Designing a nanobody against a bacterial enamine/imine deaminase

The target is a bacterial enamine/imine deaminase, with this sequence: MTSNEPPFNWGVPWEDAYGFDQAQQVGDTVYISGQLPHDDKGLVGEGDLGKQLESTFEHLDGVLEHFGATRRQVVQTTVILVDLRENFDAAAAAHRAYFAGRRPTSTTFGVVDLAIPGQLVEISAVVRLDLPR

The binder is a nanobody (VHH), starting from this sequence: EVQLVESGGGVVQPGGSLRLSCAASGFTISKYNLYWYRQAAGIERELIASIRTDGSTKYVDSVKGRFTISRDNSENTMYLQMNSLRAEDTGLYYCAAFDPKTFFASKFSYWGQGTLVTVSS

The target site comprises a helical stretch around Pro13 to Tyr18 and the loops Phe8 to Val12, His38 to Gly42 and Ala115 to Pro117. All structures and outcomes here are a model's predictions, unverified by measurement. Numbering is sequential along each chain, without an antibody scheme. Mutations are always in the binder, and each variant is built on and compared with the baseline, the best design so far.

1. Problem: The starting design has no reliable pose, so its contacts are unknown. Would dropping a variant with R52Y in CDR2 and A105S and F108W in CDR3 mean missing a better binder? Solution: Yes, it is predicted to bind better and becomes the baseline. Tyr52 packs against and hydrogen-bonds to target Asp16, Ser105 grazes target Pro117, and Trp108 lies against target Trp14, Lys41, Gly42 and Ile116. The new aromatics may anchor the pose, though neither is tested alone.

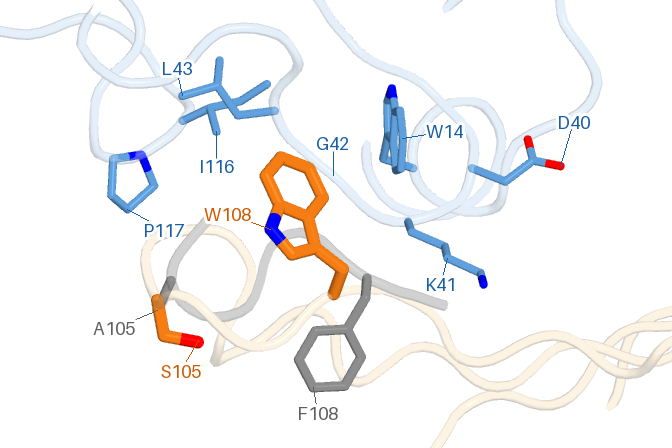
F108W and A105S near target Trp14, Lys41 and Pro117, with old side chains gray, new ones orange and target residues blue. In every panel, a dashed line is a polar contact in that particular model; the description keeps to bonds found in a majority of the models.

2. Problem: In CDR1, Tyr35 contacts target Pro13 and hydrogen-bonds to Asp16. In CDR3, Pro100's backbone hydrogen-bonds to target Tyr18, and Phe103 meets target Trp14, Tyr18 and Ala115. What do Y35V, P100S and F103I do to affinity? Solution: They sharply lower predicted affinity. No dependable pose remains, perhaps because smaller aliphatic side chains cannot replace the rings.

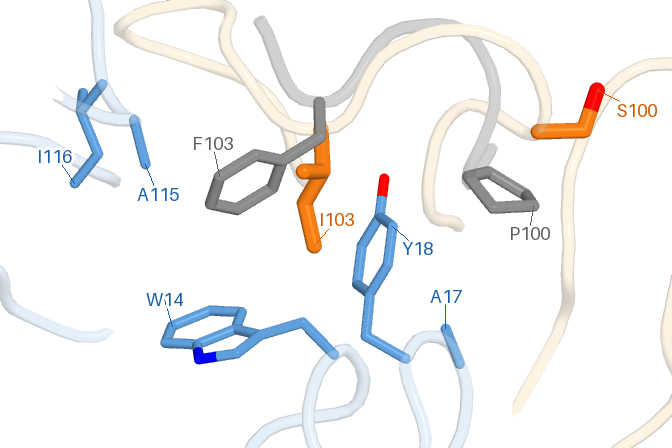
F103I and P100S near target Trp14, Tyr18 and Ala115.

3. Problem: Tyr35 hydrogen-bonds to target Asp16, CDR2's Lys58 forms a salt bridge with it, and CDR3's Phe104 rests on target Ala115. Does combining Y35R, K58N and F104W improve binding, or is it a liability? Solution: It is a large predicted liability. The model finds no convincing pose, possibly because Asp16 loses established partners.

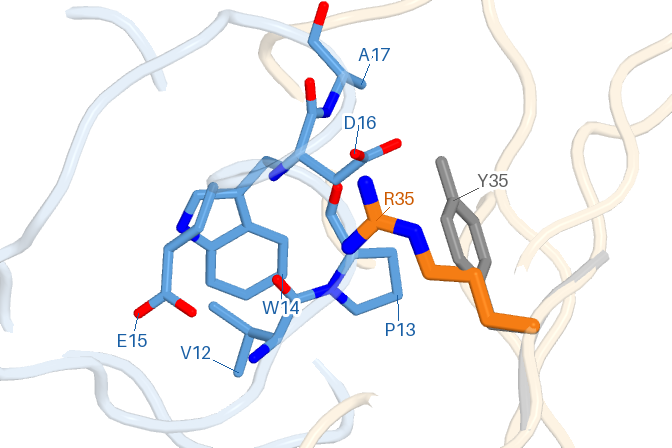
Y35R laid onto the earlier pose, near target Pro13 and Asp16.

4. Problem: Ser109 in CDR3 touches target Pro13 and hydrogen-bonds to the target's Asp40 backbone. Is S109P worth synthesizing for tighter binding? Solution: Likely yes; predicted binding improves, and S109P joins the baseline. Pro109 contacts target Pro13 and Trp14, and binder Trp108 now bonds to the Asp40 backbone, although binder Phe103 leaves target Ala115. Proline's compact ring probably suits this nonpolar patch and may stiffen the loop.

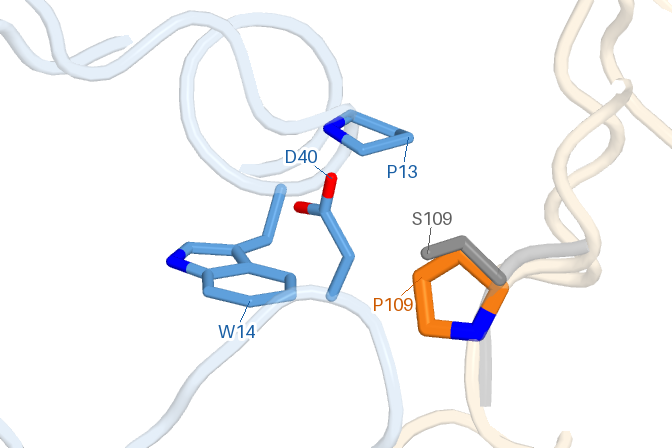
S109P beside target Pro13, Trp14 and Asp40.

5. Problem: Lys58 pairs with target Asp16, Pro100 brushes target Tyr18, and Pro109 sits on target Pro13 and Trp14. Do K58H, P100L and P109Y make a gain-of-binding variant? Solution: No, it loses predicted binding. Leu100 reaches Tyr18, Tyr109 meets target Trp14 and Asp40, and binder Phe103 regains target Ala115. However, the salt bridge disappears, and binder Trp108 loses target His38, Lys41 and its Asp40 hydrogen bond. These losses probably outweigh the new packing.

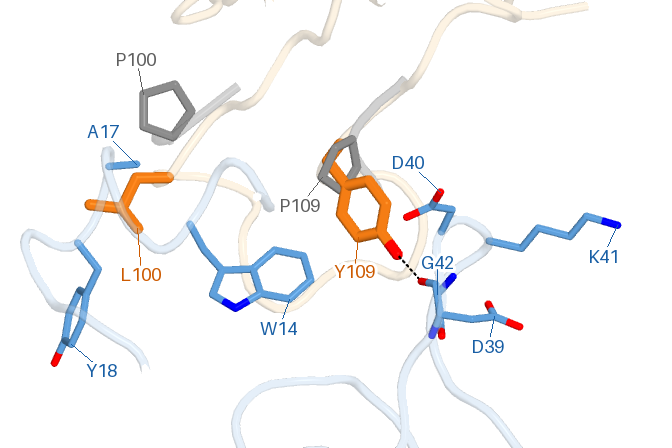
P109Y and P100L near target Trp14, Tyr18 and Asp40.

6. Problem: CDR2's Ser50 grazes target Asp16, Phe104 contacts target Ala115, and Trp108 spans target Trp14, Ile116 and the Asp40 loop. Would skipping the S50G, F104Y and W108Y variant forfeit a better binder? Solution: No, drop it; modelled binding declines steeply. There is no trustworthy pose to interpret, though the smaller ring at 108 is a plausible cause.

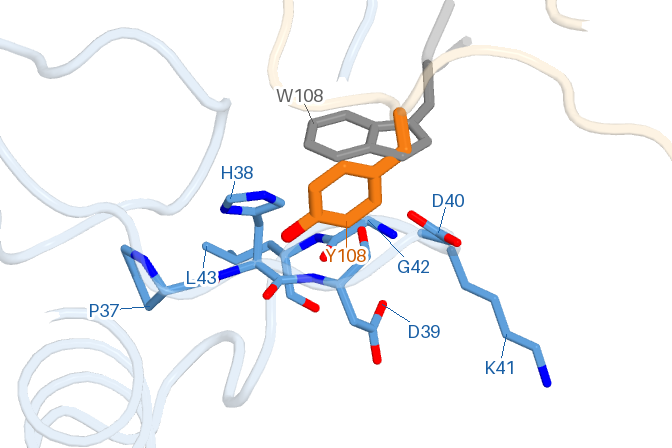
W108Y laid onto the earlier pose, near target His38, Asp40 and Lys41.

7. Problem: CDR1's Asn33 has no stable target contact, Pro100 brushes target Tyr18, and Phe104 rests on target Ala115. How do N33D, P100D and F104P affect affinity? Solution: They raise predicted affinity, and all enter the baseline. Pro104 covers target Ala115, Ile116 and Pro117, and binder Phe103 gains a backbone hydrogen bond to Tyr18. Asp33 stays out of contact, and Asp100 still only skims Tyr18. Proline's fit may explain the gain, but the mutations come together.

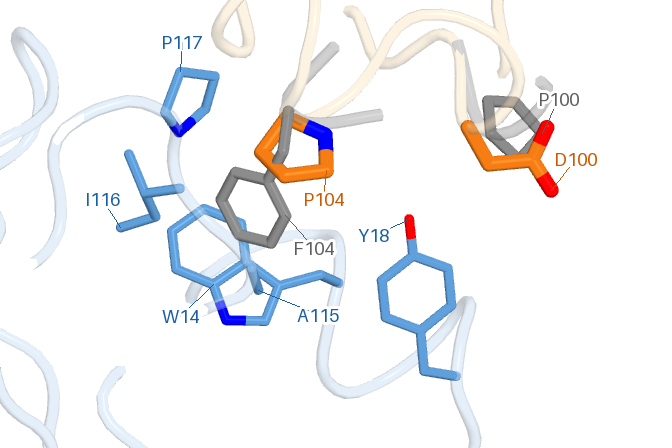
F104P and P100D near target Tyr18, Ala115, Ile116 and Pro117.

8. Problem: Leu34 in CDR1 makes no lasting target contact. Is L34M an improvement or a liability? Solution: Neither; it is predicted to be about neutral, and the baseline keeps leucine. Met34 also stays off the target, which probably explains why this conservative swap matters little.

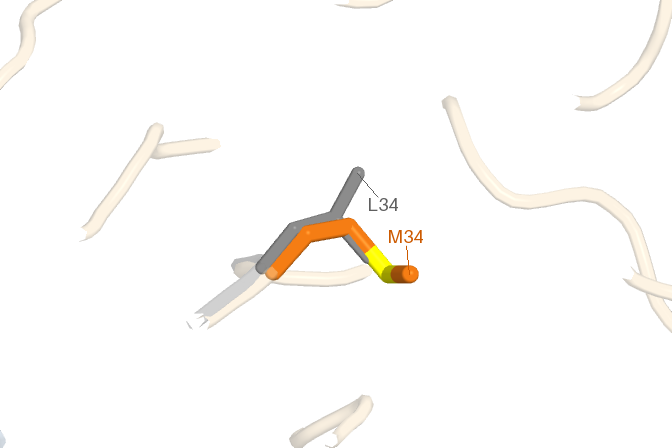
L34M, with no target residue close enough to draw.

9. Problem: Lys107 in CDR3 has no consistent partner on the target. Is K107E worth making for tighter binding? Solution: Likely yes; computed binding improves, and the baseline takes K107E. Glu107 has no consistent partner either, so contacts do not explain the benefit of reversing this charge.

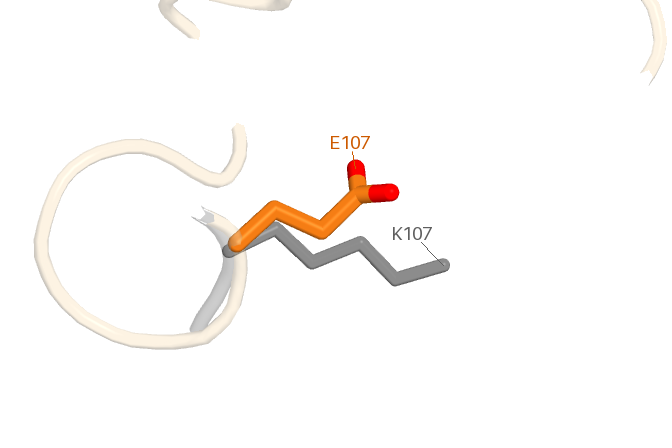
K107E, with no target residue within drawing range.

10. Problem: Lys58 pairs with target Asp16, Phe103 lies against target Trp14 and Tyr18, and Pro104 covers target Ala115 to Pro117. Should K58Y with F103I and P104F count as a gain of binding? Solution: No, the predicted loss is large. Tyr58 gives up the salt bridge, Ile103 keeps only Tyr18, and Phe104 trades Pro117 for Tyr18. New packing by binder Asp100 on Tyr18 and binder Trp108 on target Asp40 apparently cannot compensate.

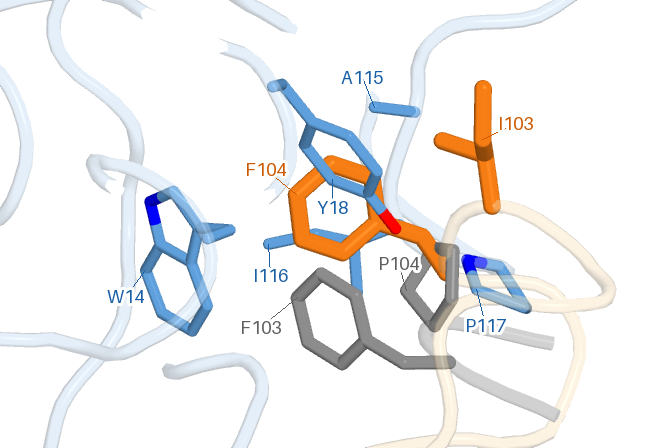
P104F and F103I near target Trp14, Tyr18 and Ala115 to Pro117.

11. Problem: Tyr35 and Tyr52 hydrogen-bond to target Asp16, while Trp108 bonds to the backbone of target Asp39 and Asp40. What happens to affinity with Y35R, Y52F and W108R? Solution: Predicted affinity falls greatly, and no reliable pose emerges. Arginine might seem suited to these acidic surroundings, but it probably cannot reproduce the rings' fit, and Phe52 lacks the hydrogen-bonding hydroxyl.

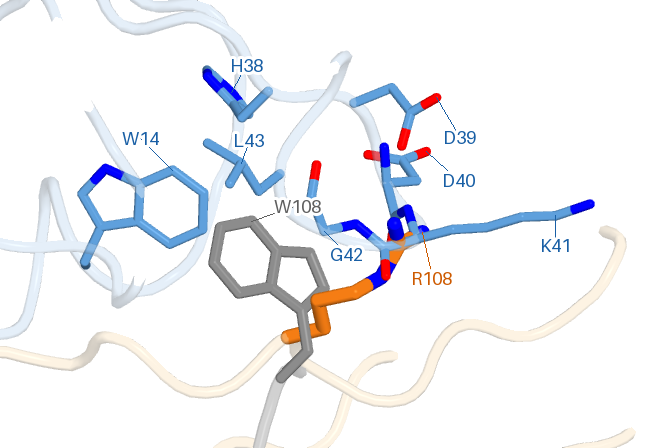
W108R laid onto the earlier pose, near target Trp14 and His38 to Gly42.

12. Problem: Thr53 in CDR2 and Asp99 in CDR3 lack stable target contacts, while Pro104 sits on target Ala115 to Pro117. Do T53I, D99N and P104G help binding or harm it? Solution: They harm predicted binding. Ile53 and Asn99 remain out of contact, and Gly104 only grazes Ala115 and Pro117. Losing the proline ring likely costs more than binder Asp100 gains by settling against target Tyr18.

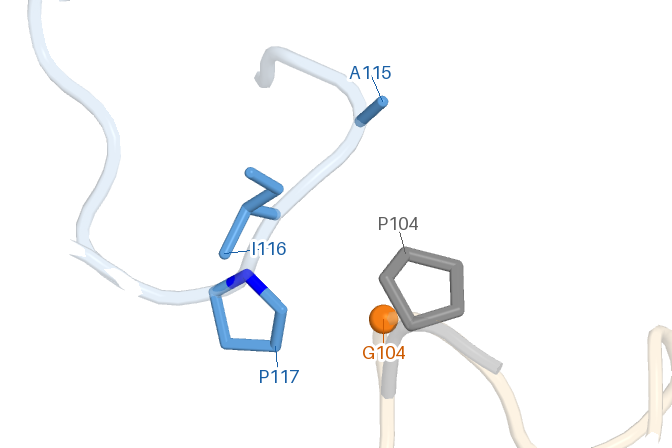
P104G beside target Ala115, Ile116 and Pro117.

13. Problem: Trp108 nestles among target Trp14, His38, Lys41, Gly42 and Ile116, bonding to the Asp39 and Asp40 backbone. Would leaving out W108R mean missing a better binder? Solution: No, it is predicted to bind far worse. Arg108 holds only Lys41, through packing and a backbone hydrogen bond. Binder Phe103 loses target Trp14 and Tyr18, and binder Pro104 loses target Ala115, although binder Phe98 picks up Tyr18. The broad indole ring seems to position much of CDR3.

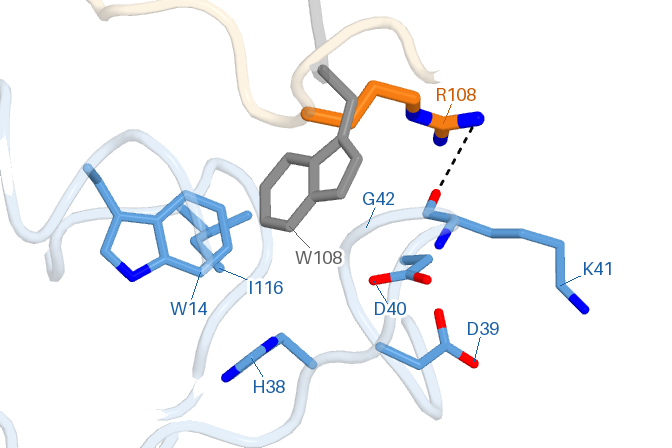
W108R near target Trp14, His38 to Gly42 and Ile116.

14. Problem: Pro104 lies along target Ala115, Ile116 and Pro117. Is P104G alone worth synthesizing? Solution: No, it is expected to bind worse. Gly104 keeps no stable target contact, while binder Phe98 gains target Tyr18. Proline probably supplies both packing surface and rigidity, which glycine lacks.

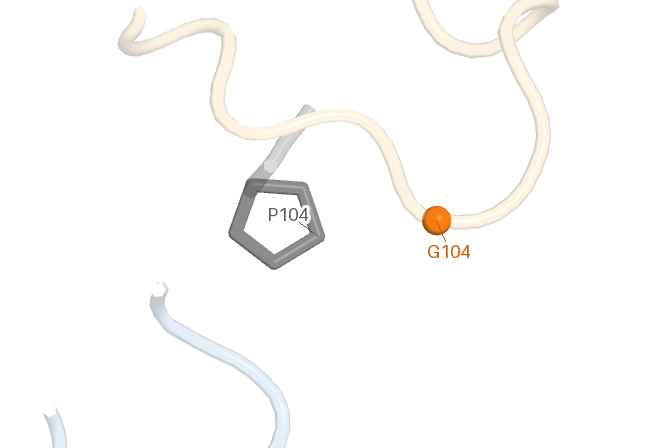
P104G, with the old binder laid onto the new pose and no target residue near enough to draw.

15. Problem: Ser105 lightly touches target Pro117. Is S105R a gain-of-binding variant? Solution: No, predicted binding is about the same, and serine stays. Arg105 also just grazes Pro117, suggesting that its extra length finds nothing to grip.

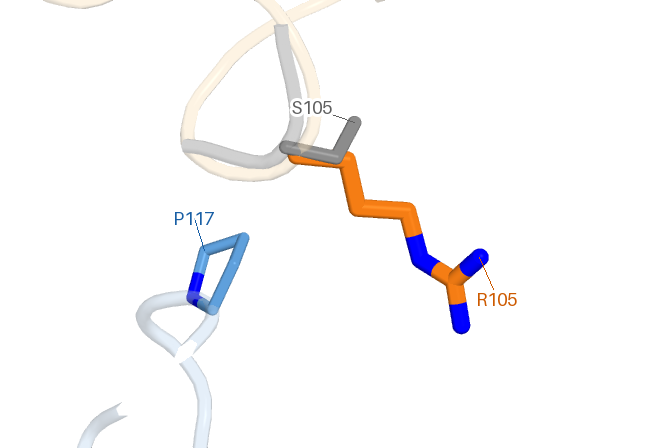
S105R beside target Pro117.

The best design is variant 9, which carries N33D, R52Y, P100D, F104P, A105S, K107E, F108W and S109P. It has a confidently modelled interface and is predicted to bind far better than the start. Its sequence is: EVQLVESGGGVVQPGGSLRLSCAASGFTISKYDLYWYRQAAGIERELIASIYTDGSTKYVDSVKGRFTISRDNSENTMYLQMNSLRAEDTGLYYCAAFDDKTFPSSEWPYWGQGTLVTVSS

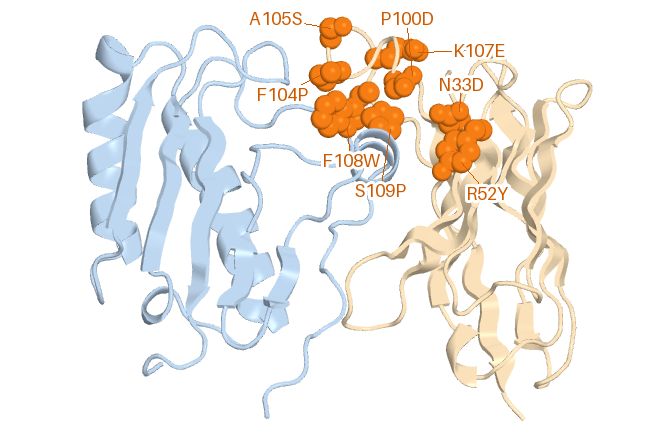
The final complex, with the target pale blue, the binder pale orange and side chains that differ from the start as orange spheres.

Against this target, the predictions favor a CDR3 rich in rings. Binder Trp108 bridges target Trp14, Ile116 and the Asp40 loop. Compact prolines fit at binder position 104, against target Ala115 to Pro117, and at 109, against target Pro13 and Trp14. Binder Phe98 and Phe103 cover the target helix, and glutamate is preferred to lysine at 107 for reasons the contacts do not show.

The predictions also favor surrounding target Asp16 with hydrogen-bond donors and a positive charge, supplied by binder Tyr35, Tyr52 and Lys58, although none is mutated alone. Framework residues Tyr37, Glu44, Arg45, Leu47 and Trp111 complete the modelled interface and remain untested. The clearest things to avoid are arginine at 108 and glycine at 104. Combined mutations also argue against removing Asp16's partners or the aromatic ring at 103.